# Nanobody mutants against a TfoX N-terminal domain-containing protein

Target, the TfoX N-terminal domain-containing protein from Nocardioidaceae: MAYDVELADRIRDVLETTDDLDVPSEVVEKQMFGGLGFLVGGHMAVAAGSRGDLMVRVDPDRAPELLALAHVEPMVMSGRPAEGWLRVAAEGCLEVDDLRRWVEVGLERVRQLPPKPGKG

Starting nanobody, numbered sequentially: QVQLVESGGGSVQAGGSLRLSCAASGRTSSLYLVAWFRQAPGKERENVAVIDWIGGGAYYAESVKGRFTISRDNAKNTVYLQMNSLKPEDTAVYYCAASKRFIWPGEEEDEYDYWGQGTQVTVSS

The predicted pose of the binder on its target:
Amino acid sequence: MAYDVELADRIRDVLETTDDLDVPSEVVEKQMFGGLGFLVGGHMAVAAGSRGDLMVRVDPDRAPELLALAHVEPMVMSGRPAEGWLRVAAEGCLEVDDLRRWVEVGLERVRQLPPKPGKG
Amino acid sequence: QVQLVESGGGSVQAGGSLRLSCAASGRTSSLYLVAWFRQAPGKERENVAVIDWIGGGAYYAESVKGRFTISRDNAKNTVYLQMNSLKPEDTAVYYCAASKRFIWPGEEEDEYDYWGQGTQVTVSS
Repeated sequence: MAYDVELADRIRDVLETTDDLDVPSEVVEKQMFGGLGFLVGGHMAVAAGSRGDLMVRVDPDRAPELLALAHVEPMVMSGRPAEGWLRVAAEGCLEVDDLRRWVEVGLERVRQLPPKPGKG
Repeated sequence: QVQLVESGGGSVQAGGSLRLSCAASGRTSSLYLVAWFRQAPGKERENVAVIDWIGGGAYYAESVKGRFTISRDNAKNTVYLQMNSLKPEDTAVYYCAASKRFIWPGEEEDEYDYWGQGTQVTVSS
């Protein structure tokens, strides 16, 4: 319906076993229209889609090289690209090592972004 | 630069309907999403509905799905929120917000670039 629950569980498992979560050290999950987002430092790094697909936040400058990989598609909204986001089809996330790699791409991007201020 | 002005708020009995308007002016061709948020006294602002400014795709919070409809009049650069079957818990100040870049529908208020002044909706039992 809103997101693939099994994929979300798999993302949780990957996040629990990664060394990349330093400061802030806490992942926040947020249900969005169209998926379940995983936020670090207030920035969404990845989101679980409804069909086993993964949405990954990327450096826009790296997007062309990542799009050359199998199962990677641009994220598009009404014919307009969603800059800084890629869609990885479910086939690209089947193996845990592949899922971990994509989650790490999202985490790497978010660590480059300035921290969001706390709730005001 | 974009300006947003809400109108259409007011008081209504439970079960009634209201239609809110958000008139956009300025560089409106740069907009990606337009959203309605609401804030009840003492509560956090919450996303209610979002429309893709160009494509018209609509997204709704679960609490309003089936009762509220967001739409856009392309000729008037105006977004509407039709609110039917209103309940006392819908009482809030309703805000129109817009983004000039892609964000996920349902993201928090700090992701939106432009805001209106708000319009009060009061639903009495």

All structures and binding outcomes were computed, and none was measured.

## Y32N + G55N

Binder Y32 in CDR1 rested against target M77 and R80, while G55 in CDR2 grazed target S78. Relative to the starting sequence, the predicted binding outcome was a gain.

N32 hydrogen-bonded to R80 and N55 to the S78 backbone, and binder Y59 gained hydrogen bonds to S78. Small amides probably suited this polar stretch of target loop, although the two contributions could not be separated. This mutant became the parent sequence.

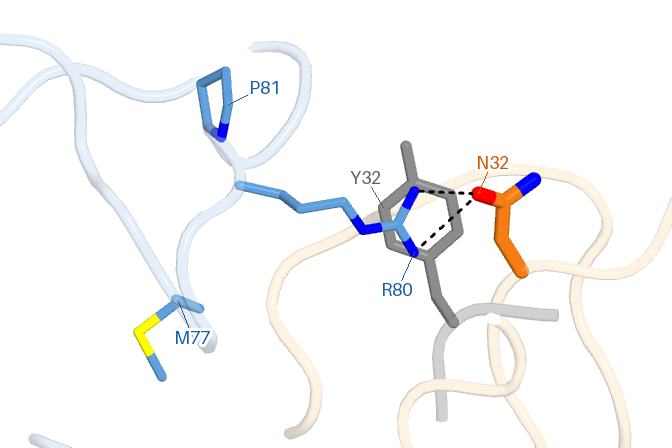
Y32N near target M77, R80 and P81, with the old side chain in gray, the new one in orange and target residues in blue. Each close-up shows one of several predicted models, with close polar atoms joined by dashes; the text follows the consensus of the predictions, so the two can differ.

## N32D + W104F

Binder N32 hydrogen-bonded to target R80. W104 in CDR3 lay among target M32, M44, A47, M55, M75 and W85 and hydrogen-bonded to the F33 backbone. Modelled binding was on a par with the parent sequence, which was retained.

D32 formed a salt bridge with R80, and F104 kept the packing but lost the hydrogen bond. The methionine-rich pocket apparently accepted a smaller ring, though opposing effects could have cancelled.

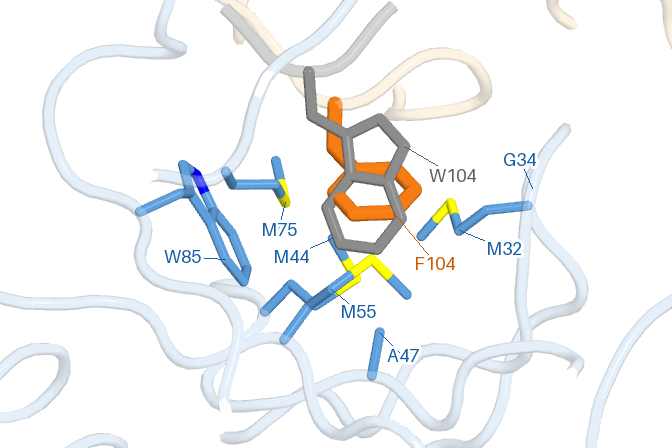
W104F among target M32, M44, M55, M75 and W85.

## N32Y + W104F + E107L + E108L

Binder N32 bonded to target R80, and W104 filled the pocket. In CDR3, E107 paired with target R57 and hydrogen-bonded to W85, while E108 paired with K30 and touched L39. The mutant was classified as affinity-reducing in the predictions and was dropped.

Y32 made no stable contact. F104 stayed in the pocket, L107 lay against target M32 and F33, and L108 against K30 and L39. Losing the R80 hydrogen bond may have contributed, but no mutation was isolated.

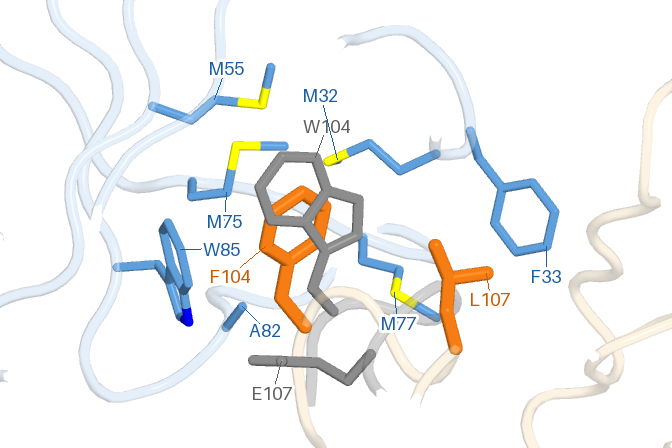
W104F and E107L near target M32, F33, M75 and W85.

## W104F + G106F

Binder W104 occupied the pocket, and nearby G106 brushed target M32 and F33. The computed outcome was a loss against the parent sequence.

F106 contacted target F33, but F104 no longer reached M32 or M44. Because W104F had appeared in a neutral mutant, the likelier cause was replacing the flexible glycine with a bulky ring.

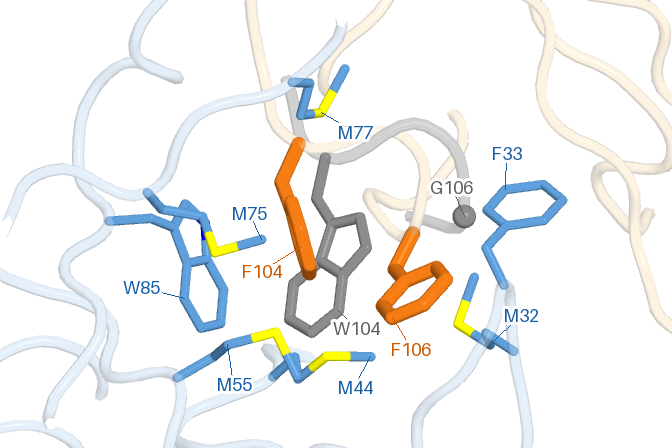
W104F and G106F near target M32, F33, M55 and W85.

## V50T + F102W

Binder V50 in CDR2 touched target F33. F102 in CDR3 lay along target M77, R80, P81 and A82, with a backbone hydrogen bond to E83. Predicted binding fell far below that of the parent sequence.

No reliable pose emerged, so contacts could not explain the result. Either a hydroxyl beside F33 or a larger ring at 102 might have been unfavorable.

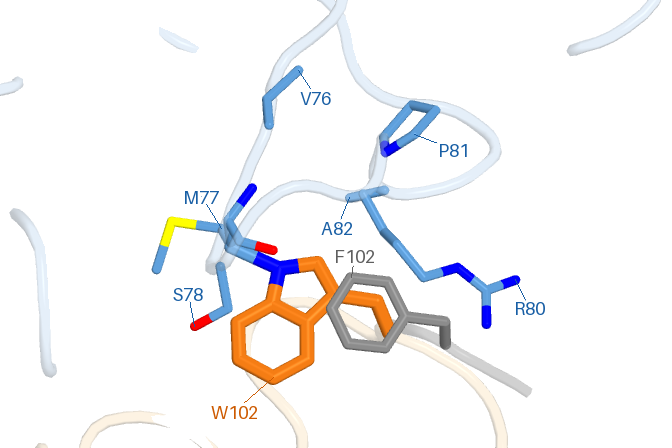
F102W beside target M77, R80, P81 and A82.

## Y59F + W104F

Binder Y59 in CDR2 lay against target F33 and M77 and hydrogen-bonded to S78, while W104 held the pocket. The models classified this mutant as affinity-enhancing.

F59 packed against F33, M77 and S78, and binder N55 gained a further hydrogen bond to S78. F104 contacted target M32, M44, M55, M75, M77 and W85. Both sites seemed to value a nonpolar ring over hydrogen bonding, though neither mutation was tested alone. Both entered the parent sequence.

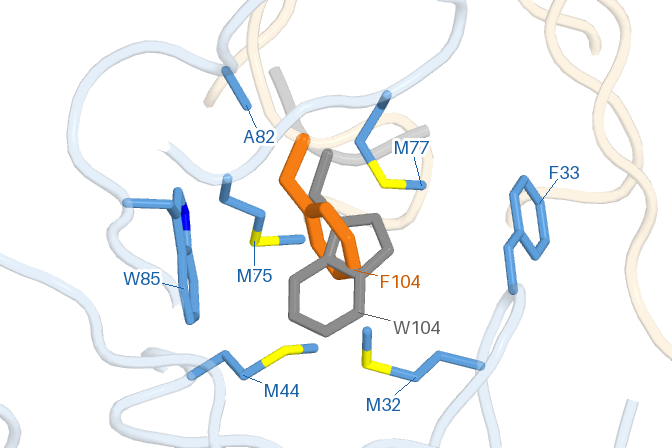
W104F among target M32, M44, M75, M77 and W85.

## N32H + N55Q + F102Y + D110L

Binder N32 and N55 hydrogen-bonded to target R80 and S78, respectively. F102 lay along the M77–A82 loop, and D110 in CDR3 formed a salt bridge with target K116. The predicted outcome was a loss relative to the parent sequence.

H32 still bonded to R80, and Y102 added a bond to the M77 backbone. However, Q55 lay against R80 instead, binder D52 lost its hold on S78, and L110 could only pack against K116. The forfeited polar contacts plausibly outweighed the new one.

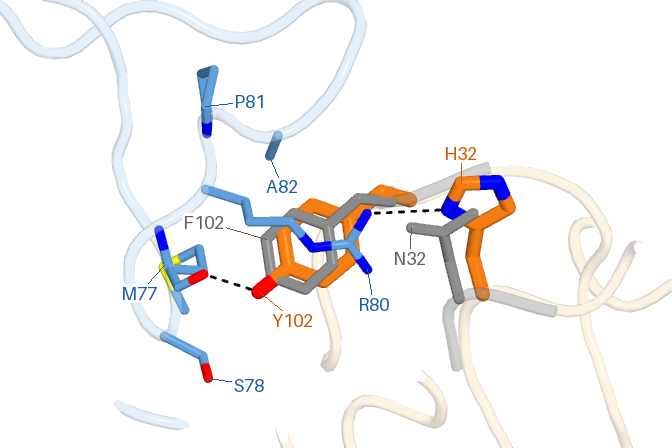
F102Y and N32H near target M77, S78 and R80.

## G57R + F59W

In CDR2, binder G57 grazed target S78, and F59 contacted F33, M77 and S78. Modelled binding was weaker than for the parent sequence.

W59 kept the same partners and the new arginine lay against S78, while binder D52 stopped packing there. Crowding was possible, but the contacts changed too little to explain the loss.

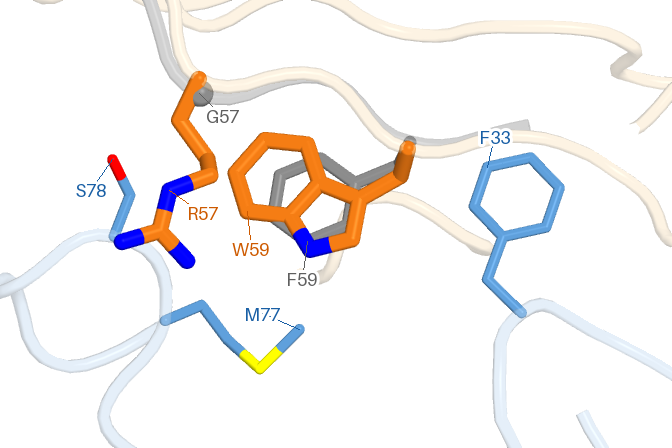
F59W and G57R beside target F33, M77 and S78.

## I54G + R101P + F102N + E111D

Binder I54 in CDR2 rested on target R80, and F102 on the M77–A82 loop. In CDR3, R101 and E111 only brushed target E83 and R57, respectively. The mutant was predicted to be strongly affinity-reducing.

It could not be placed reliably on the target. Removing two nonpolar side chains from around R80 was one possible cause, and a proline constraining CDR3 was another.

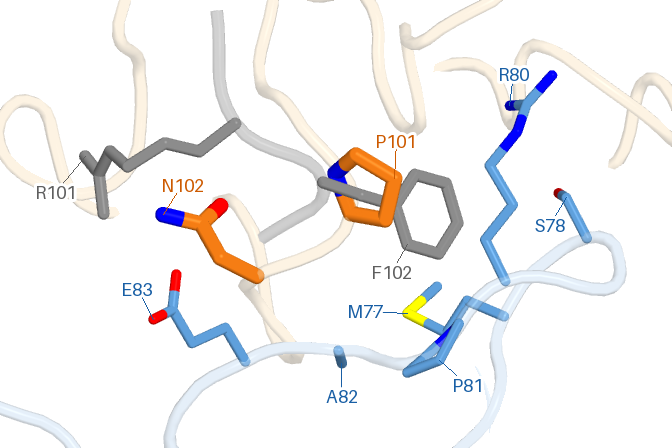
F102N and R101P near target M77, R80, A82 and E83.

## N32Y + F59Y + F102N + E111D

Binder N32 and F102 both engaged target R80, F59 covered F33, M77 and S78, and E111 skimmed R57. Against the parent sequence, the computed outcome was a large loss.

Again there was no dependable pose. The recurrence of F102N suggested that the target loop preferred a nonpolar ring, but E111D also recurred, and two earlier mutations had been reversed.

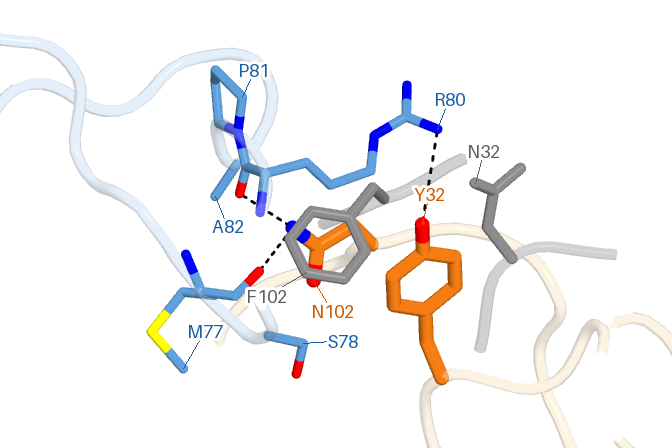
F102N and N32Y near target M77, R80 and P81.

## N32Y + E108L

Binder N32 hydrogen-bonded to target R80, while E108 paired with K30 and touched L39. Binding was predicted to be much weaker than for the parent sequence.

Y32 scarcely reached R80, L108 packed against K30 without a salt bridge, and binder F102 lost its backbone bond to target E83. That bond had also vanished in the earlier mutant sharing these mutations. Tyrosine may have fitted poorly beside R80, although its effect was not separated from that of E108L.

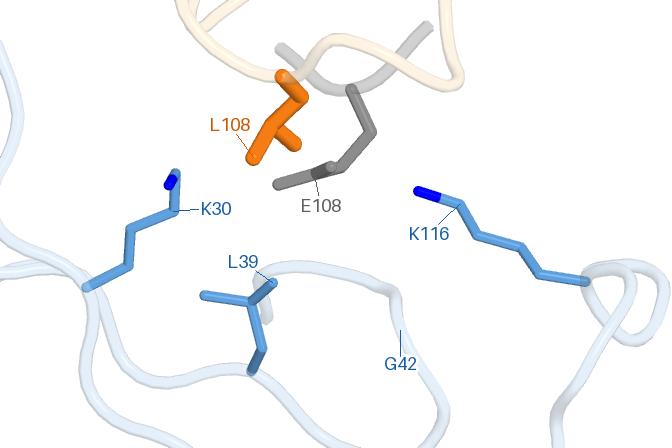
E108L near target K30, L39, G42 and K116.

## I54Y + R101N

Binder I54 lay against target R80, and R101 grazed E83. The predictions classified the mutant as strongly affinity-reducing.

Y54 made only slight contact with R80, and N101 had no stable partner. Binder D52 and N55 each lost a hydrogen bond to target S78, and F59 no longer packed there, suggesting that CDR2 had shifted.

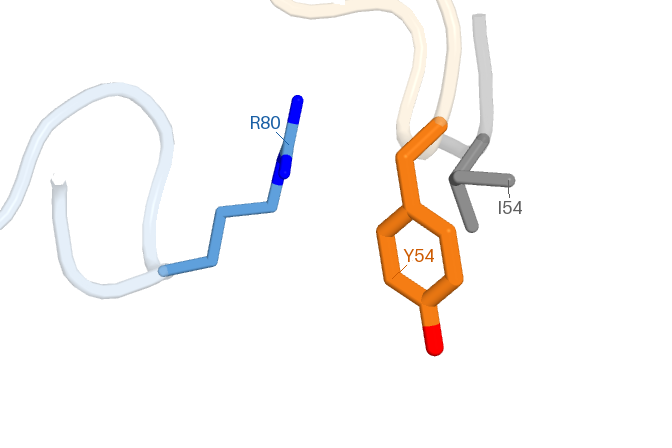
I54Y beside target R80.

## D52E + F104L

Binder D52 in CDR2 hydrogen-bonded to target S78 and formed a salt bridge with R80, while F104 filled the pocket. The modelled outcome was a loss against the parent sequence.

E52 kept both polar contacts, but binder N55 lost its bonds to S78 and I54 left R80. L104 no longer reached target M44 or M55. The longer acid may have displaced its neighbors, or leucine may have underfilled the pocket.

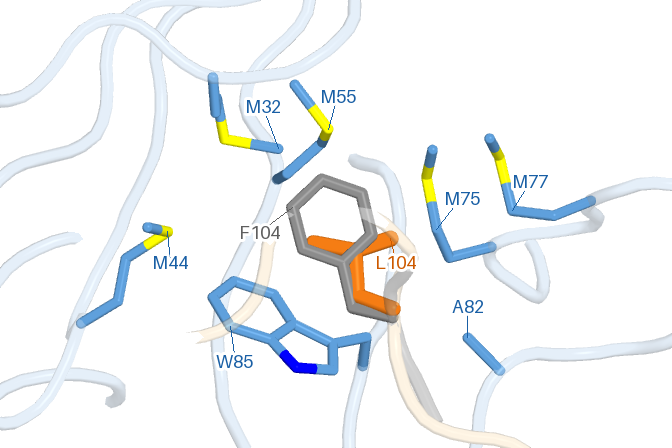
F104L among target M32, M44, M55, M75 and W85.

## D52N + I54F + F102Y + G106E

Binder D52, I54 and F102 all contacted target R80, and G106 brushed F33 and M44. Computed binding was far poorer than for the parent sequence.

No trustworthy pose was obtained. Neutralizing the partner of R80 or placing an acid beside nonpolar residues could have been responsible, as could either ring change.

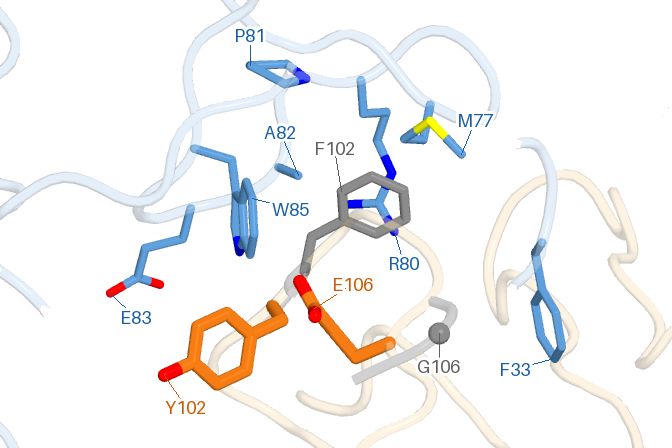
F102Y and G106E laid onto the parent pose, near target F33, M77, R80 and W85.

## D52E + F102E

Binder D52 bridged target S78 and R80, and F102 lay along the M77–A82 loop. This mutant was classified as strongly affinity-reducing by prediction.

The complex could not be modelled with confidence. Since D52E had previously allowed a pose, suspicion fell on F102E, which would put a charge against a largely nonpolar surface near target E83.

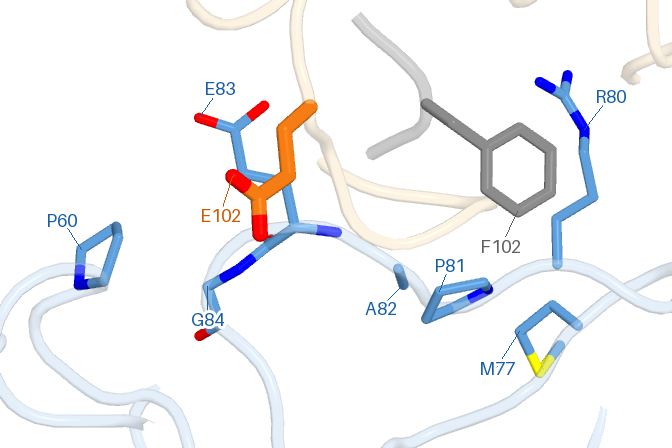
F102E laid onto the parent pose, near target M77, R80, A82 and E83.

## L33I + A58T + E107V + E108L

Binder L33 in CDR1 and A58 in CDR2 had no stable target contacts. E107 engaged target R57 and W85, and E108 engaged K30 and L39. The predicted outcome was a gain over the parent sequence.

I33 grazed target M77, and T58 remained uninvolved. V107 packed against target M32 and F33, L108 against K30 and L39, and binder P105 gained contacts with M32 and M44. Broader nonpolar packing may have compensated for the lost salt bridges, though no mutation could be credited alone. E108L had previously appeared only alongside N32Y, which made tyrosine the likelier cause of those losses. The mutant was carried forward.

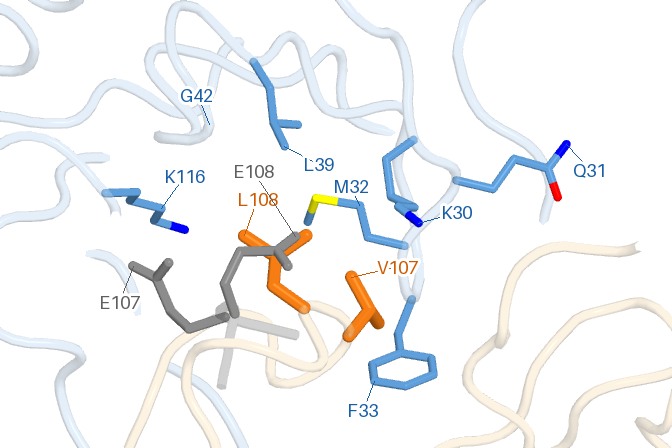
E108L and E107V near target K30, M32, F33 and L39.

## Final design and target preferences

The best design carried Y32N + L33I + G55N + A58T + Y59F + W104F + E107V + E108L. It was predicted to bind far better than the starting nanobody, with moderate confidence in the interface.

Final sequence: QVQLVESGGGSVQAGGSLRLSCAASGRTSSLNIVAWFRQAPGKERENVAVIDWINGGTFYAESVKGRFTISRDNAKNTVYLQMNSLKPEDTAVYYCAASKRFIFPGVLEDEYDYWGQGTQVTVSS

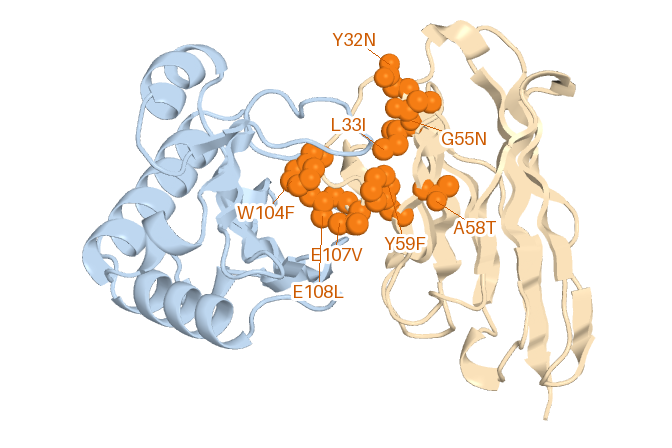
The final complex, with the target in pale blue, the binder in pale orange and side chains differing from the start as orange spheres.

The predictions favored nonpolar side chains over the target's methionine-rich surface. Binder 104 suited an aromatic ring among target M32, M55, M75, M77 and W85, flanked by F102 and P105. Binder V50, F59 and V107 covered target F33, and L108 lay against K30 and L39.

At target S78 and R80, the models favored short polar side chains, namely binder N32, D52 and N55, with I54 packed alongside. Binder D110 and E111 supplied acidic partners for target K116.

The predictions argued against tyrosine at binder 32, longer side chains at 52 and 55, added bulk at 57 and 59, and replacement of I54, F102 or G106. Because mutations were always combined, each of these single-position preferences remained an inference.